Substitutions in a nanobody against the toxin RelE

The target is the addiction module toxin RelE from the Microgenomates group: MYEIILSPLAVKRYKRIGTKEQPKADRKIESLSNNPFIGKALSGEYKGRFSLRAWPLRIIYTIDREAQTVTIITINYRGSVYKN

The binder starts as this nanobody, numbered sequentially along its chain: QVQLVESGGGSVQAGGSLRLSCAASGQTDSIGYMGWFRQAPGKEREGVAALSTFKDKTYYADSVKGRFTVSLDNAKNTVYLQMNSLKPEDTALYYCAATRGFLPNPLSAEQYKYWGQGTQVTVSA

Folding the sequences together gives this model.
Amino acid sequence: MYEIILSPLAVKRYKRIGTKEQPKADRKIESLSNNPFIGKALSGEYKGRFSLRAWPLRIIYTIDREAQTVTIITINYRGSVYKN
Amino acid sequence: QVQLVESGGGSVQAGGSLRLSCAASGQTDSIGYMGWFRQAPGKEREGVAALSTFKDKTYYADSVKGRFTVSLDNAKNTVYLQMNSLKPEDTALYYCAATRGFLPNPLSAEQYKYWGQGTQVTVSA
């Protein structure tokens, strides 16, 4: 199983999402510990990152296979991700 | 790294109360969960109560629900365990623990990376 780590930015963003949406994000983040490759691999300047939908949110993360860790980079509403 | 220091343990009669404290220092902004665990002699360490530092949610073992309350003072980076209506079976060494990850089971000891030294709680009949 992969260890899930939230970056400081991801923690900050998580606190700003509504309490109705937080359980959805939790379920999707939990699923990454079993299989972190269920998200969509990103390209271009975001190459090396993955995107997972938790409508209306999108979760951006990276995978370290050697360390067996997933790092959640940010959690944003759709249409606003790919920036800090 | 994170350092954890417990205090507040002691001896009480059954029905009494104690309040445990766990002060966190170091890289505390990375902590996602803090919890209380206990271990009686000859038994496995078991989860007692835990909270998320980022989703305002608490978790309790069935054996302590309604009697124990976990809370967090963000300004002091200190988590508390208020233990009421104590029973002899609550006698154990109580540990504070923390981890920076997201936990599927916040009461599962193997998922916590940082541990305090423990504080003894003894409840006499």

Every structure described here, and every rise, fall or lack of change in binding, is a computational estimate, not a measurement.

1. With F102L, in CDR3, the binder's predicted association with the target seems to deteriorate. Leucine keeps the position hydrophobic but gives up the broad aromatic ring. Neither this candidate nor the starting design settles into a reliable pose, so I cannot tie the loss to a contact.

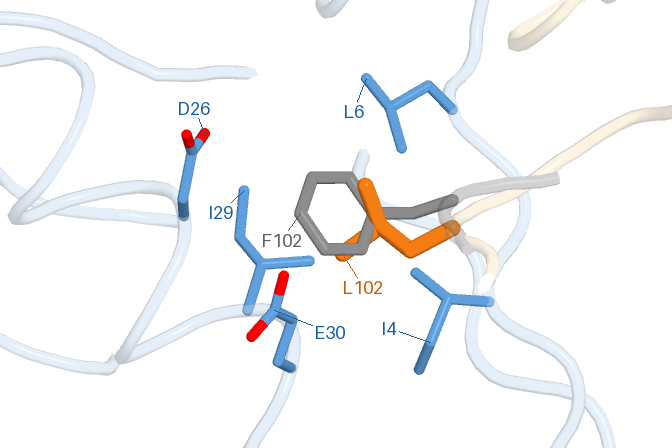
F102L near target I4, L6, D26, I29 and E30, with the old side chain gray, the new one orange and target residues blue. Dashes in these pictures mark polar contacts in a single prediction; some don't hold up in repeat predictions, and the text doesn't count them.

2. K55H, in CDR2, is predicted to reduce affinity compared with the starting design. Histidine is shorter than lysine and mostly uncharged at neutral pH. Reach or charge may matter here, but the binder's placement is still too uncertain to say.

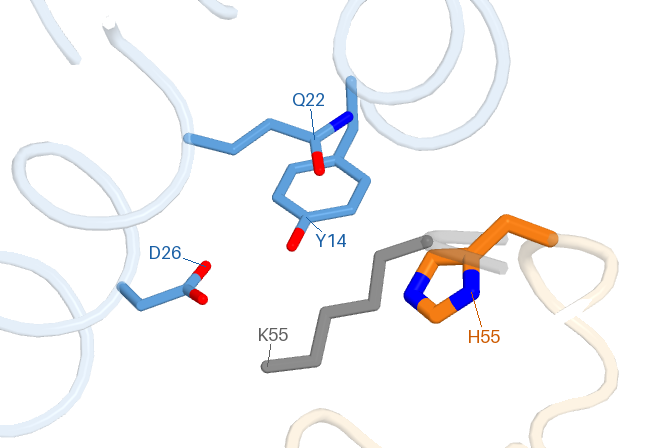
K55H with target Y14, Q22 and D26.

3. The F54Y candidate comes out at about parity in predicted affinity. This CDR2 substitution keeps the ring and adds a hydroxyl, and the pose remains unresolved. The starting design stays in place.

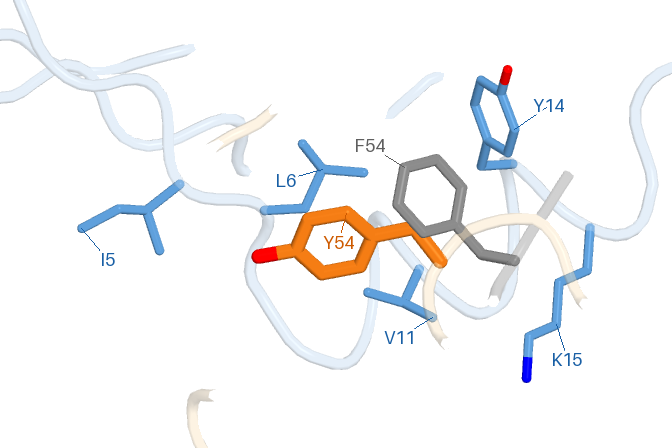
F54Y with target I5, L6, V11, Y14 and K15.

4. Modelled binding strength for F54L+P104Q seems level with the starting design. The pair replaces the CDR2 ring with an aliphatic side chain and removes a proline from CDR3. There is no trustworthy pose to read, and the two effects could be small or could cancel.

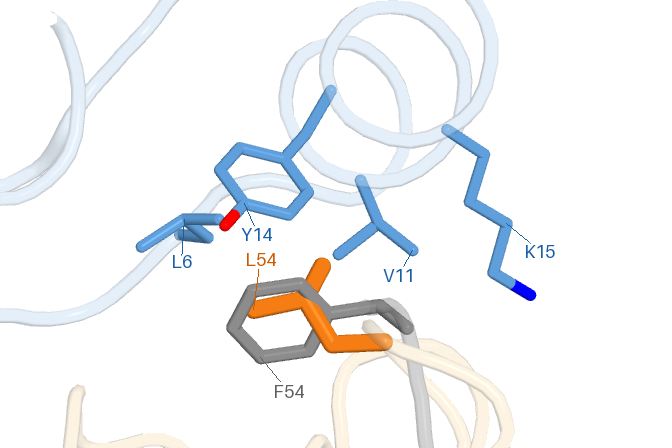
F54L with target L6, V11, Y14 and K15.

5. With F54A, the computed association weakens, again without a dependable pose. Tyrosine is tolerated here, as is leucine alongside P104Q, so I infer that binder position 54 needs more bulk than a methyl group.

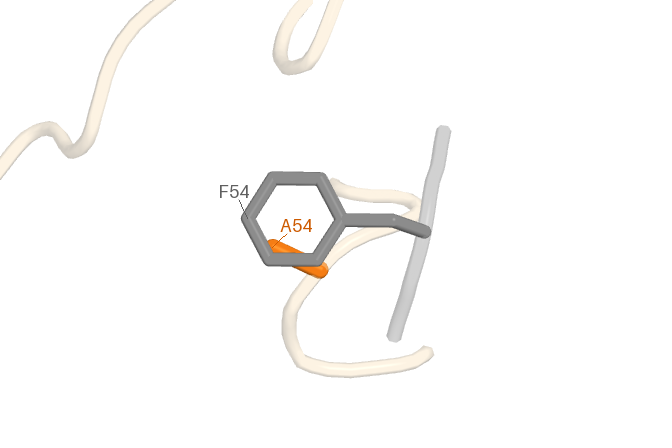
F54A, with the old binder laid onto the new pose and no target residue near enough to draw.

6. G32A+Q111K is predicted to enhance affinity, and becomes the best design so far. We now have a pose to read: binder A32, in CDR1, grazes target L6, while binder K111, in CDR3, makes no consistent contact. Alanine may steady its loop, and lysine may change the local electrostatics, but I cannot divide the credit. Both are carried forward.

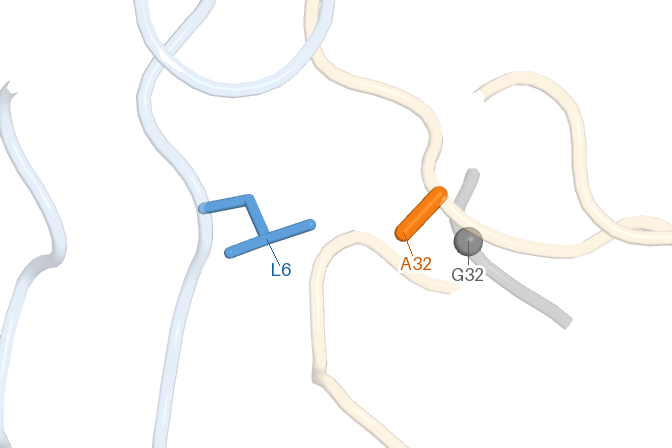
G32A with target L6.

7. T53I, in CDR2, leaves predicted affinity about even with the best design so far. The threonine brushes V11 and K15 on a target helix, and isoleucine brushes only K15. The larger side chain finds no extra packing, and threonine is retained.

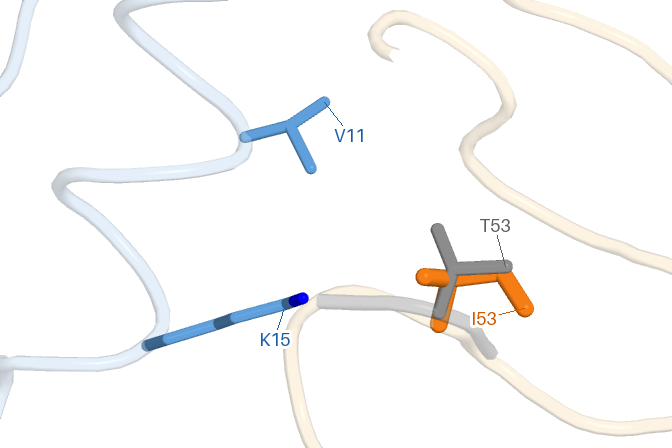
T53I with target V11 and K15.

8. Predicted binding strength for A32P is far higher than for the best design so far. Where alanine only grazed target L6, proline rests against both L6 and V11. The neighbouring CDR1 contacts change too: binder S30 now lies against target V11, and binder D29 trades its contact with target P8 for a salt bridge to K12. Proline offers a compact nonpolar ring and restricts the backbone, so it probably both fits this hydrophobic patch and holds the loop in a useful shape. P32 is kept.

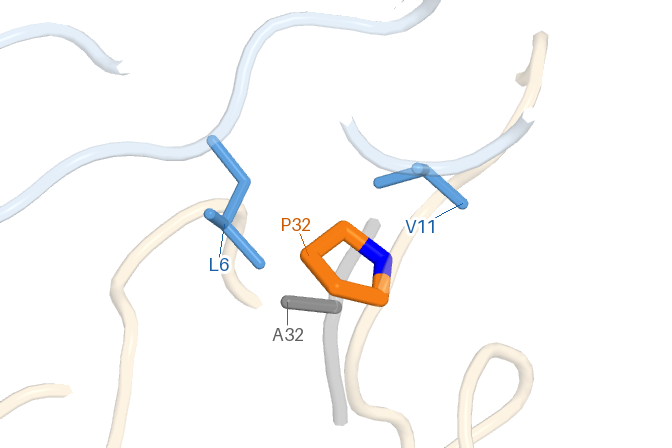
A32P with target L6 and V11.

9. With P32L+T53E, the modelled association deteriorates sharply. Leucine, although larger than proline, only skims target L6 and V11. Glutamate at binder position 53 loses the light touch on target V11 and stays at the fringe of K15 without forming a salt bridge. Binder D29 loses its salt bridge to target K12, and binder S30 comes away from target P8 and V11. This looks like CDR1 losing the shape proline gave it, but either substitution could contribute.

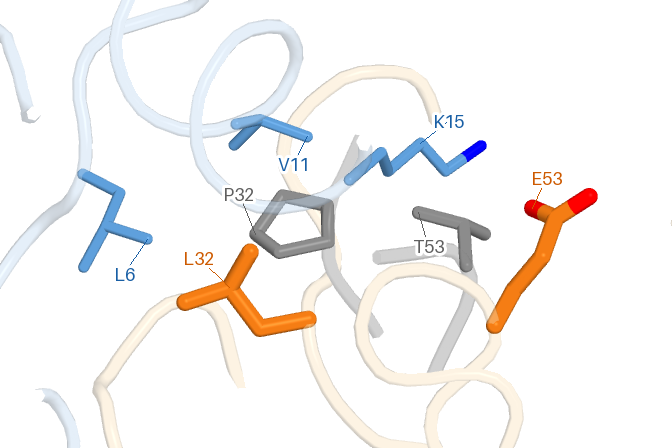
P32L+T53E with target L6, V11 and K15.

10. R100K, in CDR3, is predicted to reduce affinity relative to the best design so far. Both residues are positive, and both make a backbone-to-backbone hydrogen bond with L6 on the target strand. The visible difference lies elsewhere, in the loss of the salt bridge between binder D29 and target K12. Arginine may support the loops indirectly, though that is only an inference.

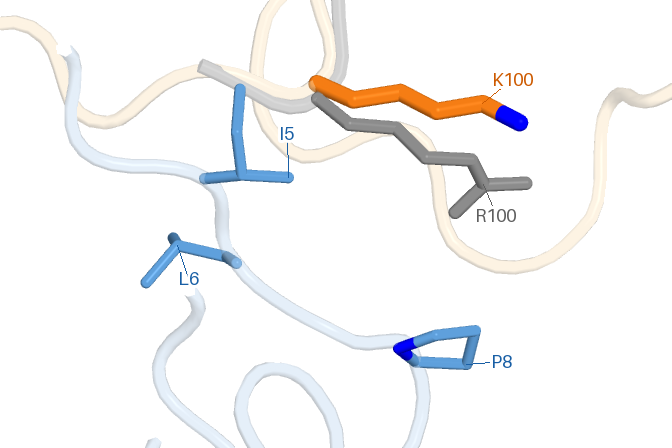
R100K with target I5, L6 and P8.

11. G101L, in CDR3, brings a predicted gain in affinity. Glycine only brushes target I4 and I5, whereas leucine lies against E3 and I5. Side chains two apart on a strand point the same way, so the isoleucine and the aliphatic part of the glutamate plausibly form a ledge for it. Binder K111 also now makes a salt bridge with target E3. This becomes the best design so far, carrying P32, L101 and K111.

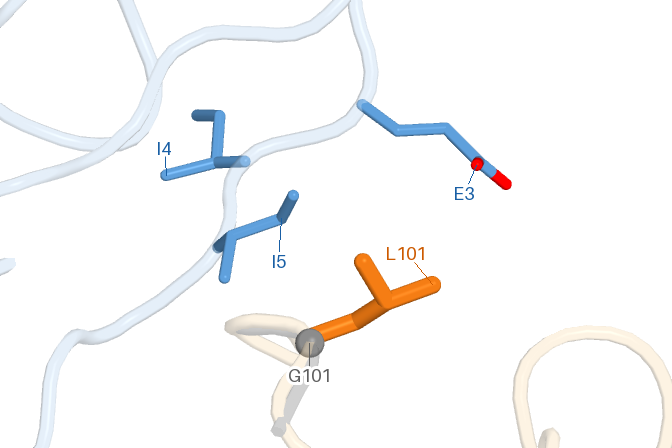
G101L with target E3, I4 and I5.

12. Computed binding strength for R100K, now beside L101, is lower than for the best design so far. The backbone hydrogen bond to target L6 persists, and this time no other contact is lost. The broken salt bridge in candidate 10 therefore cannot be the whole story, and the contacts do not explain the preference for arginine.

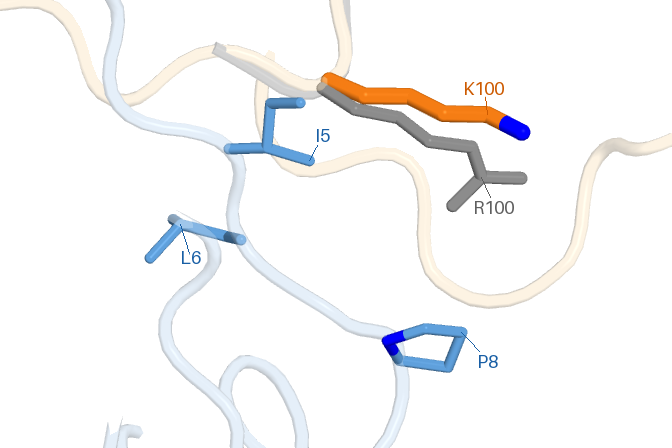
R100K with target I5, L6 and P8.

13. With K55W, the predicted association falls steeply. The binder's lysine lies along target Y14 and ends in a salt bridge with target D26. Tryptophan contacts Y14, Q22 and D26, but cannot pair with the carboxylate. Histidine also fared worse here, which suggests that the site wants a long, positively charged side chain more than added surface.

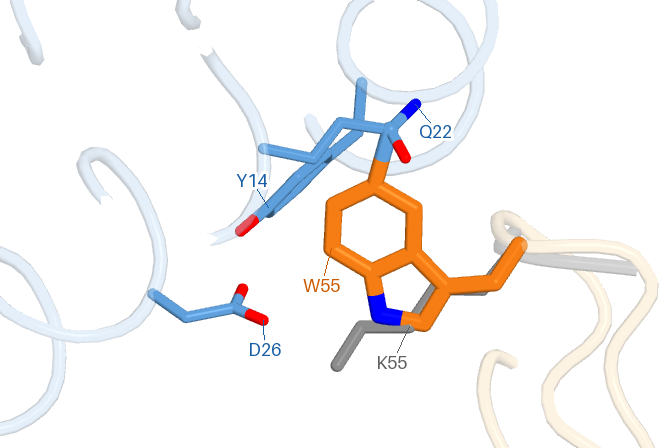
K55W with target Y14, Q22 and D26.

14. T53V is predicted to reduce affinity greatly compared with the best design so far. Valine is almost the same shape as threonine but lacks the hydroxyl, and it keeps only the faint contact with target K15. Next door, binder F54 shifts from target V11 to K15, which may be a poorer seat for its ring. Yet isoleucine also lacks the hydroxyl and was neutral in an earlier background, so the contacts do not really account for a drop this large.

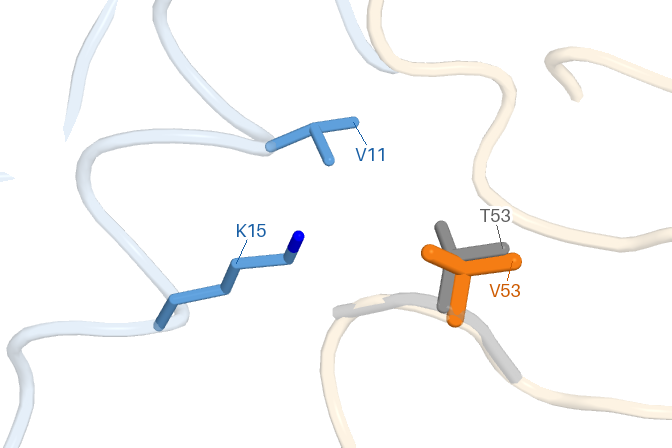
T53V with target V11 and K15.

15. The R100I candidate shows a predicted loss of affinity. Isoleucine keeps the backbone hydrogen bond with target L6 and adds contact with target I5, while the salt bridge from binder D29 to target K12 disappears. Neither lysine's charge nor isoleucine's packing makes up for arginine. Its length or its guanidinium group may matter in a way these contacts do not reveal.

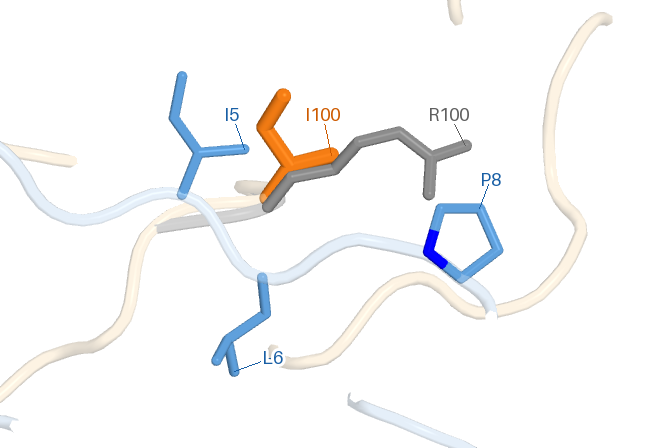
R100I with target I5, L6 and P8.

16. Predicted binding strength for P104H, in CDR3, is about level with the best design so far. Proline and histidine both just reach target E30, which suggests a position at the rim of the interface where little depends on the side chain. The proline stays.

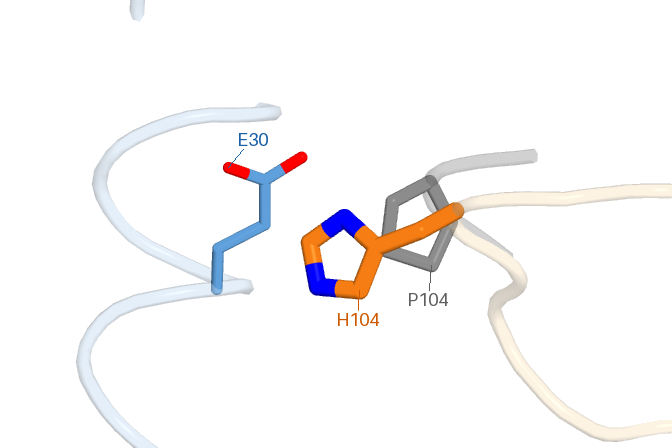
P104H with target E30.

The best design overall is candidate 11, which differs from the start by G32P+G101L+Q111K. It has a confidently modelled interface and is predicted to bind far better than the starting nanobody.

Its sequence is: QVQLVESGGGSVQAGGSLRLSCAASGQTDSIPYMGWFRQAPGKEREGVAALSTFKDKTYYADSVKGRFTVSLDNAKNTVYLQMNSLKPEDTALYYCAATRLFLPNPLSAEKYKYWGQGTQVTVSA

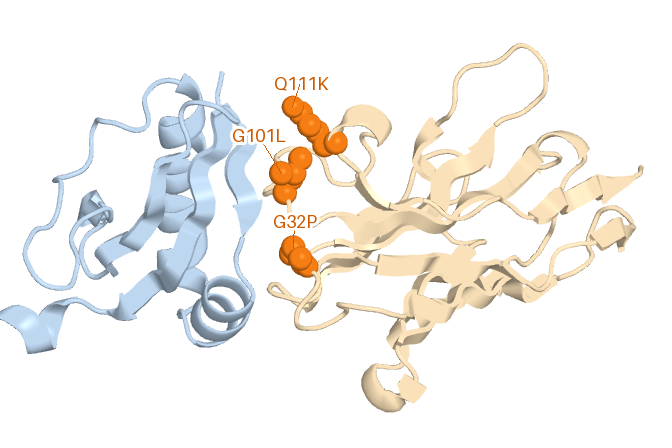
The final complex, with the target pale blue, the binder pale orange and the side chains that differ from the start as orange spheres.

What the predictions favor against this target is a binder that pairs with the strand running from E3 to L6 and covers the hydrophobic surface between that strand and the adjacent helices. CDR3 does the pairing, with backbone hydrogen bonds from binder R100 to target L6 and from binder F102 to target I4. The F102 ring sits among target I4, L6, D26, I29 and E30, and binder L101 covers target E3 and I5. From CDR1, a compact, rigid P32 meets target L6 and V11, with S30 against target P8 and V11. From CDR2, a bulky side chain at 54, here phenylalanine, covers target L6, V11 and Y14.

Around this core, the favored design matches charges: binder D29 with target K12, binder K55 with target D26, and binder K111 with target E3. The predictions argue against leucine at binder position 102, alanine at 54, aromatic replacements for K55, and lysine or isoleucine for R100. They also disfavor valine at 53 and the pair P32L+T53E, so threonine is the safer choice at 53 despite its light contact. Position 104 appears more forgiving. Extra contact alone does not earn a better prediction here, and in the candidates that add surface while losing a salt bridge, the trade is unfavorable.